# Reading an Interface: Nanobody Edits Against Fic

The target is the cell filamentation protein Fic, from bacteria.

Target sequence: MNIHFLTLSEVLLILEDQIRNYGGLYGVRDLNLLSSAINMPQSSFQGEYLHKTIPAMAATYVYHICQNHPFIDGNKRVALASSLVFLAINGYAFNCPGEIVYKEIIAVAKGEIKKEELIKYYKKYSKKK

Starting nanobody (the binder), numbered sequentially: DVQLVESGGGSVQAGGSLRLSCAASGKTDSIASMGWFRQAPGKEREGVAAGVIGVDFRYYADSVKGRFTVSLDNAENTVYLQMNSLKPEDTALYYCAAGRRILGTGRSDDEYYYWGQGTQVTVSS

The structures and the effects of the edits come from computed interface predictions, not from experiment.

## 1. Tyrosine in place of Phe57

Phe57 sits in the binder's CDR2, and in the template (the best design so far, here the starting one) its ring rests against the target's Leu13, Ile14 and Asp17. Is the design with tyrosine in place of Phe57 worse at binding the target than the template?

Yes, it is predicted to be far worse, so the template stays as it was. The model finds no reliable placement for Tyr57. Tyrosine keeps the aromatic ring but adds a polar hydroxyl, which probably sits poorly beside Leu13 and Ile14.

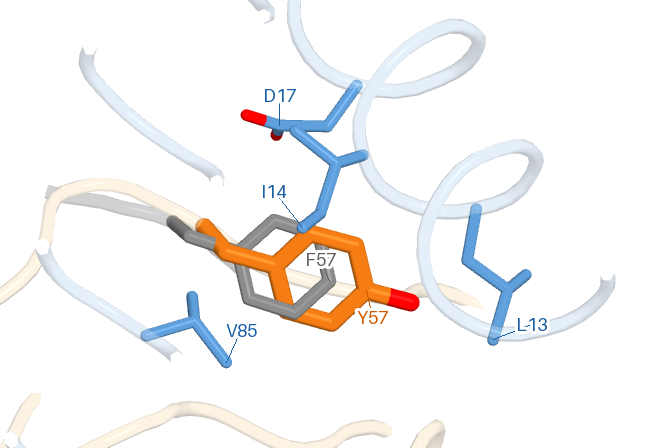
Tyrosine in place of Phe57, laid onto the earlier design's pose, with target residues Leu13, Ile14, Asp17 and Val85; the old side chain is gray, the new one orange and the target's residues blue. Dashes in these pictures mark polar contacts in a single prediction; the discussion ignores those that don't recur across predictions.

## 2. Leucine in place of Asp56, valine in place of Phe57

These neighbors are both in CDR2. Asp56 hydrogen-bonds to the target's Tyr22, while Phe57 lies against Leu13, Ile14 and Asp17. True or false: leucine in place of Asp56 together with valine in place of Phe57 makes the nanobody a weaker binder of Fic.

True; binding is predicted to become much weaker, and the template is kept. Neither new side chain can be placed with confidence. Leucine's side chain cannot hydrogen-bond to Tyr22, and valine is much smaller than phenylalanine, so both changes may contribute. The pair was tried together, so the loss cannot be divided between them.

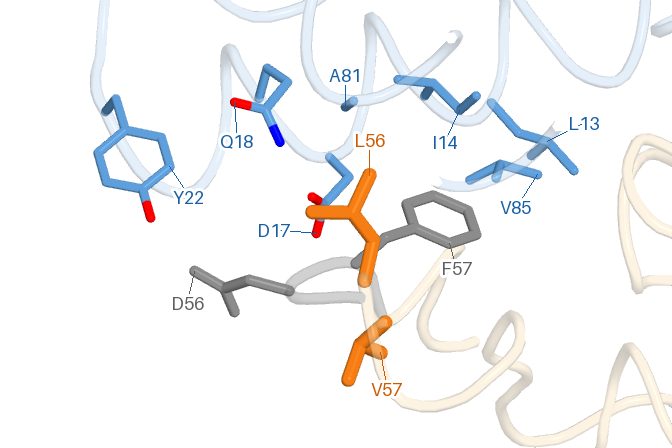
Leucine in place of Asp56 and valine in place of Phe57, laid onto the earlier design's pose, with target residues including Leu13, Ile14, Asp17 and Tyr22.

## 3. Leucine in place of Ile102, serine in place of Gly104

Both positions are in CDR3. Ile102 rests against the target's Glu10 and Val85; Gly104 has no lasting contact. Is it true, as my colleague thinks, that the design with leucine in place of Ile102 and serine in place of Gly104 binds the target more poorly than the template? I would value your opinion.

No, it is predicted to bind better, and it becomes the new template. Leu102 still meets Glu10 but no longer Val85, and Ser104 only grazes Leu13. These contacts do not explain the gain, and the two edits cannot be credited separately.

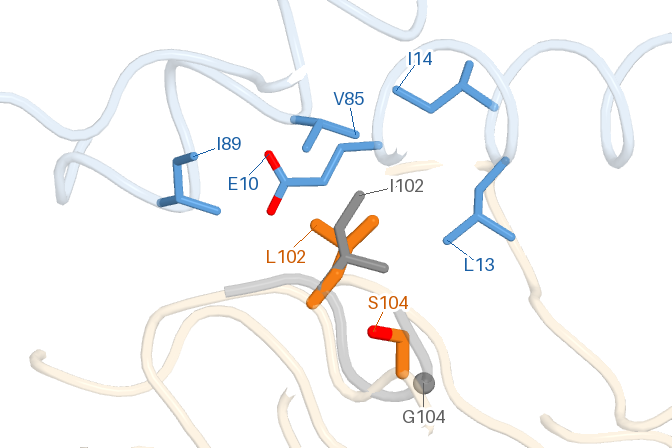
Leucine in place of Ile102 and serine in place of Gly104, with target residues Glu10, Leu13, Ile14, Val85 and Ile89.

## 4. Valine in place of Ala32

Ala32, in CDR1, nestles against the target's Ala88 and Ile89. I would like to ask, if you don't mind, whether valine in place of Ala32 is bad news for the binding of the nanobody.

Yes, it's bad news: binding is predicted to be worse, and the template does not change. Val32 meets the same two residues. Elsewhere, Leu102 gains contact with the target's Ile14, but Arg100 loses His4. Valine is bulkier than alanine, so it may crowd a spot that alanine fits.

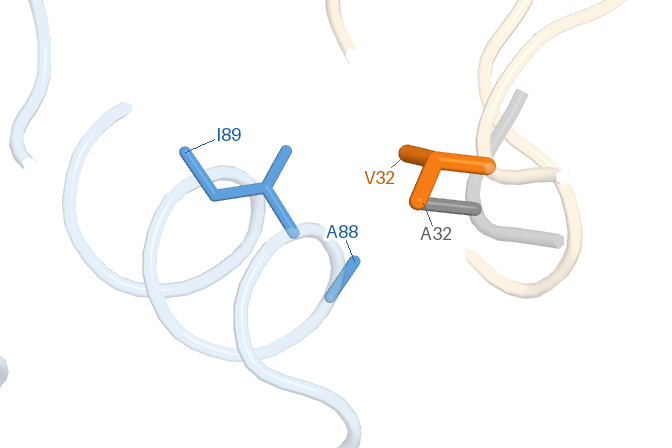
Valine in place of Ala32, with target residues Ala88 and Ile89.

## 5. Histidine in place of Arg101, serine in place of Arg107

Both arginines are in CDR3. Arg101's side chain hydrogen-bonds to the backbone of the target's Phe5 and forms a salt bridge with Glu10. Arg107 makes only slight contact with Thr7 and Glu10. Should histidine in place of Arg101, combined with serine in place of Arg107, be considered a gain-of-binding variant?

No, it is predicted to lose a great deal of binding, and the template is retained. Neither new residue has a dependable position in the model. Histidine is shorter than arginine and mostly uncharged near neutral pH, so it is probably a poor partner for Glu10. Serine also removes a positive charge, and its share of the loss is unknown.

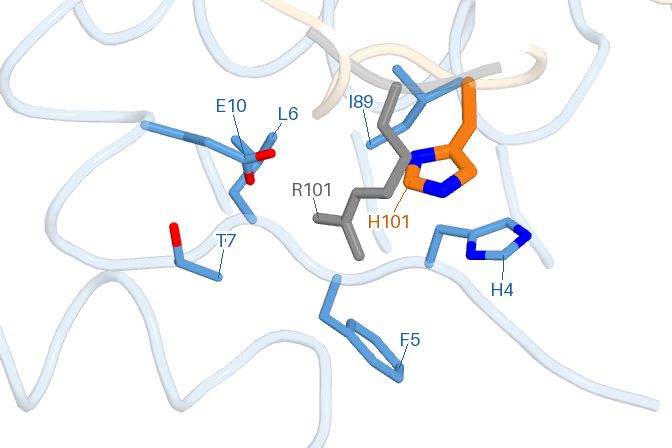
Histidine in place of Arg101, laid onto the earlier design's pose, with target residues including His4, Phe5, Thr7 and Glu10.

## 6. Asparagine in place of Ile31, alanine in place of Arg100

Ile31, in CDR1, only skims the target's Lys129. Arg100, in CDR3, lies against His4. Is the design with asparagine in place of Ile31 and alanine in place of Arg100 worse at binding the target than the template?

Yes, it is predicted to be far worse, so the template stands. The model cannot settle either new side chain. Alanine lacks arginine's length and charge, which may matter more than the change at the lightly touching Ile31, but this pair cannot prove it.

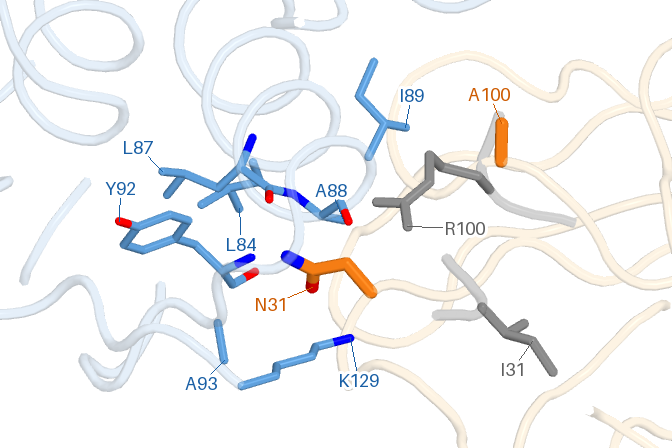
Alanine in place of Arg100 and asparagine in place of Ile31, laid onto the earlier design's pose, with target residues including Ala88, Ile89 and Lys129.

## 7. Methionine in place of Arg100

Here Arg100 of CDR3, which leans on the target's His4, changes alone. True or false: methionine in place of Arg100 makes the nanobody a weaker binder of Fic.

True; it is predicted to become a much weaker one, and the template carries on unchanged. Met100 has no trustworthy placement. Methionine is long and flexible but uncharged, so length without arginine's charge and hydrogen-bonding ability is apparently not enough here.

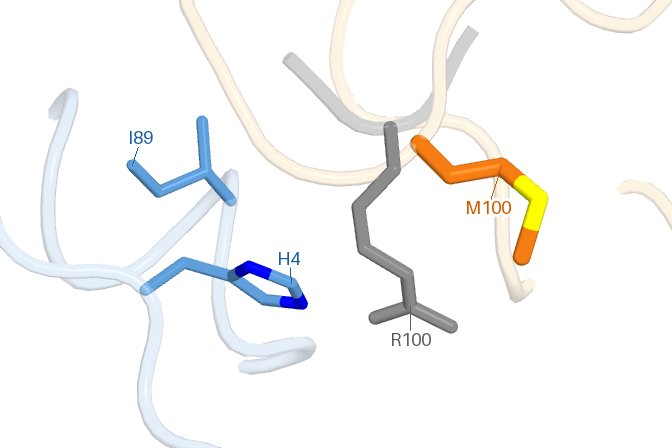
Methionine in place of Arg100, laid onto the earlier design's pose, with target residues His4 and Ile89.

## 8. Isoleucine in place of Phe57, isoleucine in place of Leu102

In CDR2, Phe57 covers the target's Leu13, Ile14 and Asp17. In CDR3, Leu102 rests against Glu10. Is it true, as my colleague thinks, that the design with isoleucine at both positions binds the target more poorly than the template? I would value your opinion.

Yes, your colleague is right: it is predicted to bind worse, and the template is not replaced. The whole pose shifts. Ile57 meets Asp17 and Ala81 but loses Leu13 and Ile14, while Ile102 touches Glu10, Ile14 and Val85. Isoleucine lacks phenylalanine's broad ring, which may explain the poorer cover at position 57, though the edit at 102 may also play a part.

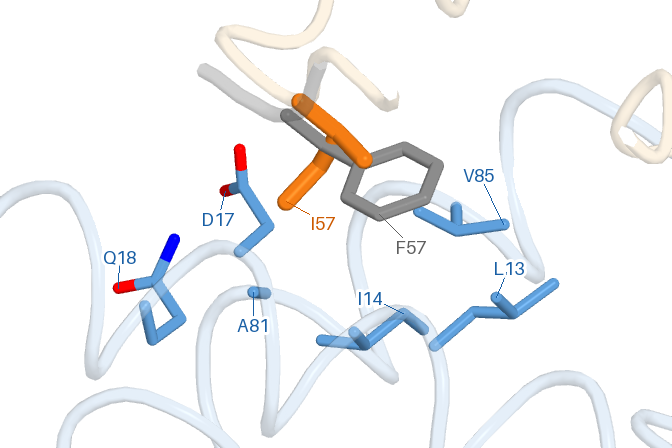
Isoleucine in place of Phe57, with target residues including Leu13, Ile14, Asp17 and Ala81.

## 9. Aspartate in place of Val55, tryptophan in place of Asp56

Both residues are in CDR2. Val55 sits against the target's Leu84 and Val85. Asp56 hydrogen-bonds to Gln18 through its backbone and to Tyr22. I would like to ask, if you don't mind, whether aspartate in place of Val55 with tryptophan in place of Asp56 is bad news for the binding of the nanobody.

Yes, it's very bad news in the prediction, and the template is kept. Neither new residue is placed convincingly. A charged aspartate is likely to be unwelcome beside the greasy Leu84 and Val85, although the large tryptophan may be harmful too.

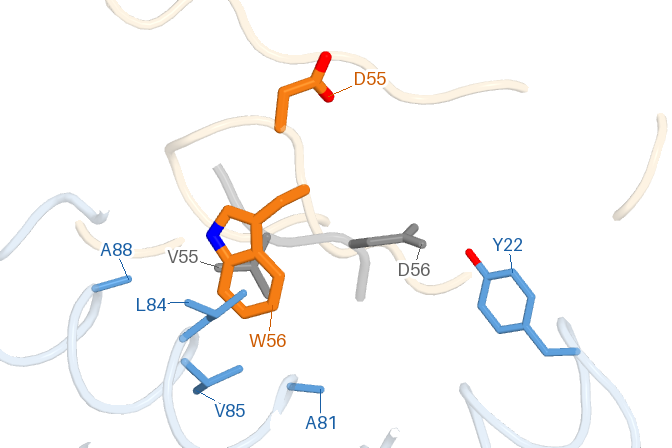
Tryptophan in place of Asp56 and aspartate in place of Val55, with target residues Tyr22, Ala81, Leu84, Val85 and Ala88.

## 10. Arginine in place of Glu111, glutamate in place of Tyr112

These neighbors lie late in CDR3, and in the template neither has a lasting contact with the target. Should arginine in place of Glu111, together with glutamate in place of Tyr112, be considered a gain-of-binding variant?

Yes, it is predicted to gain binding, and it becomes the new template. Arg111 and Glu112 still do not contact the target. Elsewhere, Phe57 now also reaches the target's Val85, and Arg101 reaches His4. How the edits would produce these changes is not evident from the contacts, and the pair must share the credit.

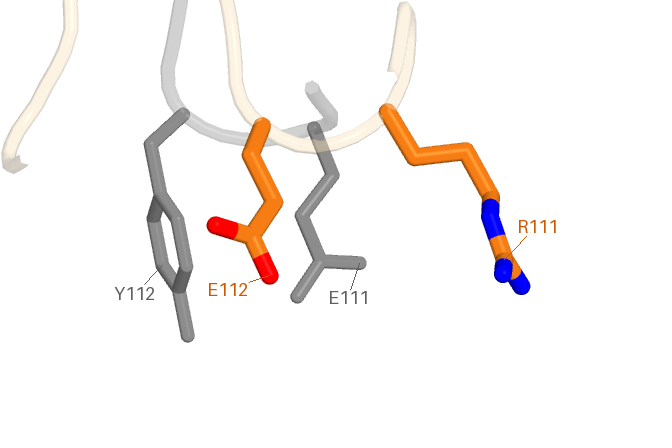
Arginine in place of Glu111 and glutamate in place of Tyr112, with no target residue close enough to be drawn.

## 11. Threonine in place of Val52, valine in place of Ile53

Both positions are in CDR2, at the edge of the contact. Val52 lightly touches the target's Val85 and Ala88; Ile53 lightly touches Ala88. Is the design with threonine in place of Val52 and valine in place of Ile53 worse at binding the target than the template?

Yes, it is predicted to be far worse, so the template remains. Yet the new residues touch the same target residues just as lightly, and Asp56 even gains a backbone hydrogen bond to Gln18. The contacts leave the size of this loss unexplained.

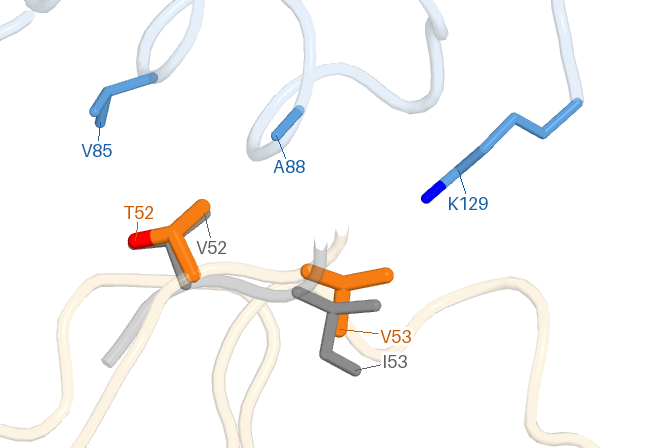
Threonine in place of Val52 and valine in place of Ile53, with target residues Val85, Ala88 and Lys129.

## 12. Phenylalanine in place of Leu103

Leu103 is in the middle of CDR3 and has no lasting contact with the target. True or false: phenylalanine in place of Leu103 makes the nanobody a weaker binder of Fic.

False; it is predicted to become a stronger binder, and this design is the new template. Phe103 lies against the target's Glu10, Val85 and Ile89. The larger aromatic side chain probably gives the greasy Val85 and Ile89 a partner that leucine did not provide. Ile31 and Asp56 also gain backbone hydrogen bonds, to Lys129 and Gln18, and Asp56 now rests on Tyr22. In exchange, Arg101 loses His4 and Leu102 loses Glu10.

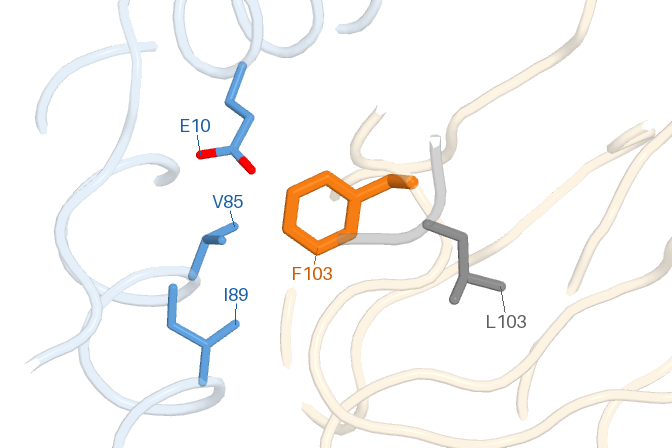
Phenylalanine in place of Leu103, with target residues Glu10, Val85 and Ile89.

## 13. Valine in place of Ile31, leucine in place of Phe103

Ile31, in CDR1, makes a backbone hydrogen bond to the target's Lys129. Phe103, in CDR3, covers Glu10, Val85 and Ile89. Is it true, as my colleague thinks, that the design with valine in place of Ile31 and leucine in place of Phe103 binds the target more poorly than the template? I would value your opinion.

Yes, your colleague is right: the prediction is far worse, and the template holds. Val31 and Leu103 both lack lasting contacts. Ser104 also loses its hydrogen bond to Glu10, and Arg101 its contact with Ile89. Losing the aromatic ring at 103 probably contributes, but the edit at 31 may as well.

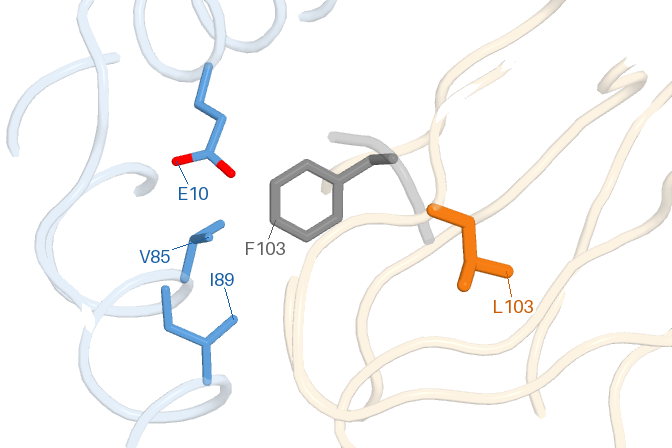
Leucine in place of Phe103, with target residues Glu10, Val85 and Ile89.

## 14. Isoleucine in place of Val52

Val52, in CDR2, skims the target's Val85 and Ala88. I would like to ask, if you don't mind, whether isoleucine in place of Val52 is bad news for the binding of the nanobody.

Yes, it's bad news, and the predicted loss is large; the template is unchanged. Ile52 skims the same two residues. Around it, however, Ile31 loses its hydrogen bond to Lys129, Val55 loses Val85 and Asp56 loses its contact with Tyr22. Isoleucine's extra bulk may disturb its surroundings, though this is only an inference.

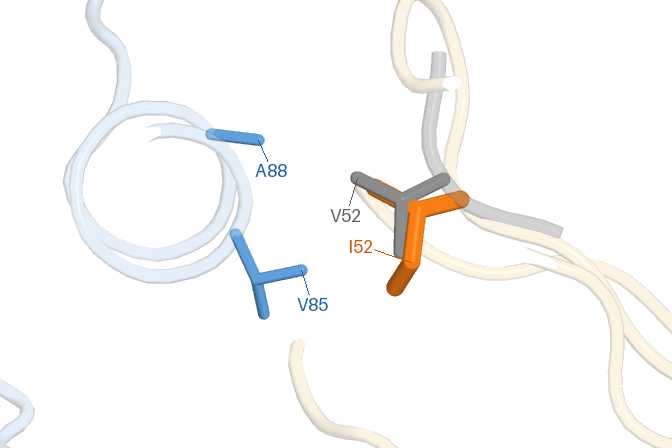
Isoleucine in place of Val52, with target residues Val85 and Ala88.

## 15. Tyrosine in place of Phe57, phenylalanine in place of Ser104

Phe57, in CDR2, contacts the target's Leu13, Ile14 and Asp17. Ser104, in CDR3, rests against Glu10 and hydrogen-bonds to it. Should tyrosine in place of Phe57, with phenylalanine in place of Ser104, be considered a gain-of-binding variant?

No, it is predicted to lose much of its binding, and the template stays in place. Tyr57 keeps Ile14 and Asp17 but loses Leu13, which Phe104 now touches instead of Glu10. Phenylalanine's side chain cannot replace serine's hydrogen bond, a likely part of the loss. Tyrosine at 57 was also predicted to be harmful when tried alone.

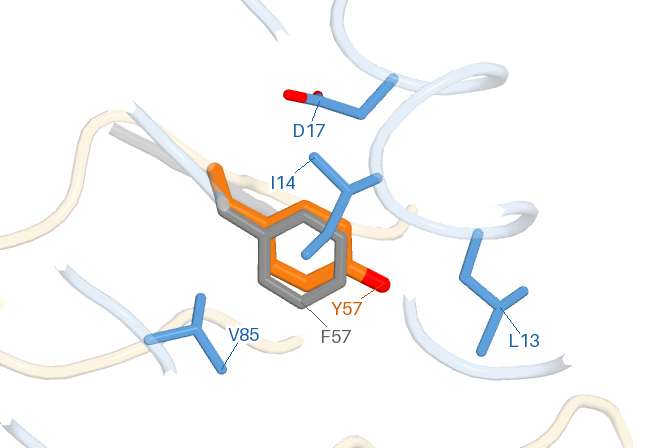
Tyrosine in place of Phe57, with target residues Leu13, Ile14, Asp17 and Val85.

## 16. Histidine in place of Val55, serine in place of Arg100

Val55, in CDR2, rests on the target's Leu84 and Val85. Arg100, in CDR3, contacts His4 and Ile89, and hydrogen-bonds to His4 and to the backbone of Ile89. Is the design with histidine in place of Val55 and serine in place of Arg100 worse at binding the target than the template?

Yes, it is predicted to be far worse, and the template is not displaced. Neither replacement settles into a credible position. Serine is short and uncharged, so it probably cannot do arginine's work, while histidine's effect beside Leu84 and Val85 cannot be separated out.

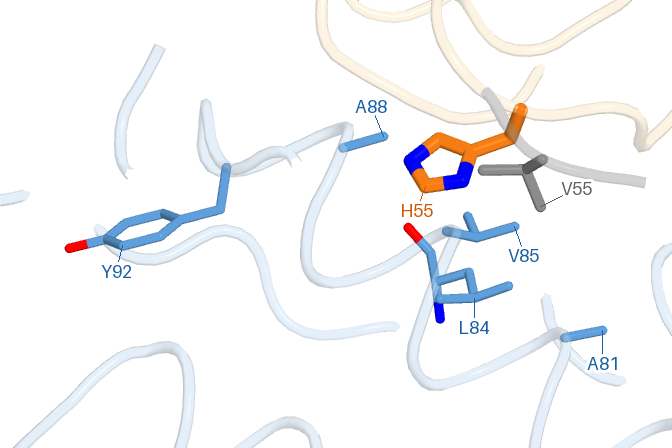
Histidine in place of Val55, with target residues Ala81, Leu84, Val85, Ala88 and Tyr92.

## The design that stands at the end

The overall best is the design that gained Phe103, which also carries Leu102, Ser104, Arg111 and Glu112. It is predicted to bind far better than the starting nanobody.

Final nanobody: DVQLVESGGGSVQAGGSLRLSCAASGKTDSIASMGWFRQAPGKEREGVAAGVIGVDFRYYADSVKGRFTVSLDNAENTVYLQMNSLKPEDTALYYCAAGRRLFSTGRSDDREYYWGQGTQVTVSS

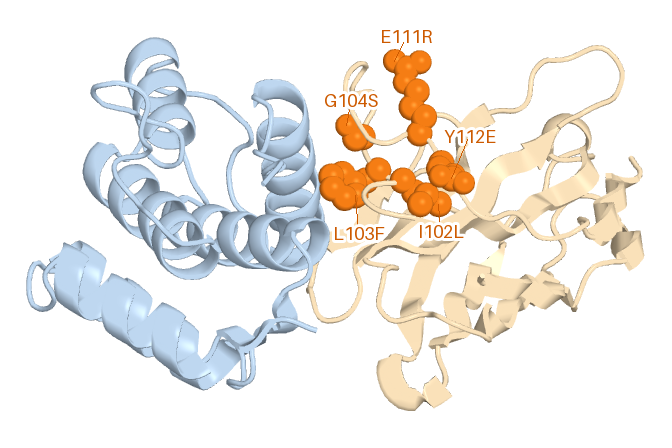
The whole final complex, with the target in pale blue, the binder in pale orange and the side chains that differ from the start as orange spheres.

## What this target wants from a binder

The predictions favor a greasy core flanked by well-placed charge. At binder position 57, phenylalanine suits the target's Leu13 and Ile14: tyrosine fails even alone, and valine and isoleucine do poorly in combinations. Phenylalanine at 103 adds cover over Val85 and Ile89. Position 55 seems to want a small greasy residue against Leu84 and Val85, since designs with aspartate or histidine there fare badly, though each had a second edit. Alanine at 32 is best left small.

Arginine at 100 looks essential: methionine alone is predicted to be very harmful, and the designs with alanine or serine agree. Arginine at 101 pairs with the target's Glu10, and serine at 104 adds a hydrogen bond to it; replacing either coincides with a large loss, but never in isolation. Asp56, bonded to Tyr22, carries the same caution.

Avoid polar or charged replacements in the greasy core, and avoid trading away the arginines. Leave Val52 alone as well: its contacts are slight, yet isoleucine there is predicted to cost a lot. Finally, the paired edits at 111 and 112 are a reminder that a predicted gain can come from residues that never touch the target, for reasons the contacts do not show.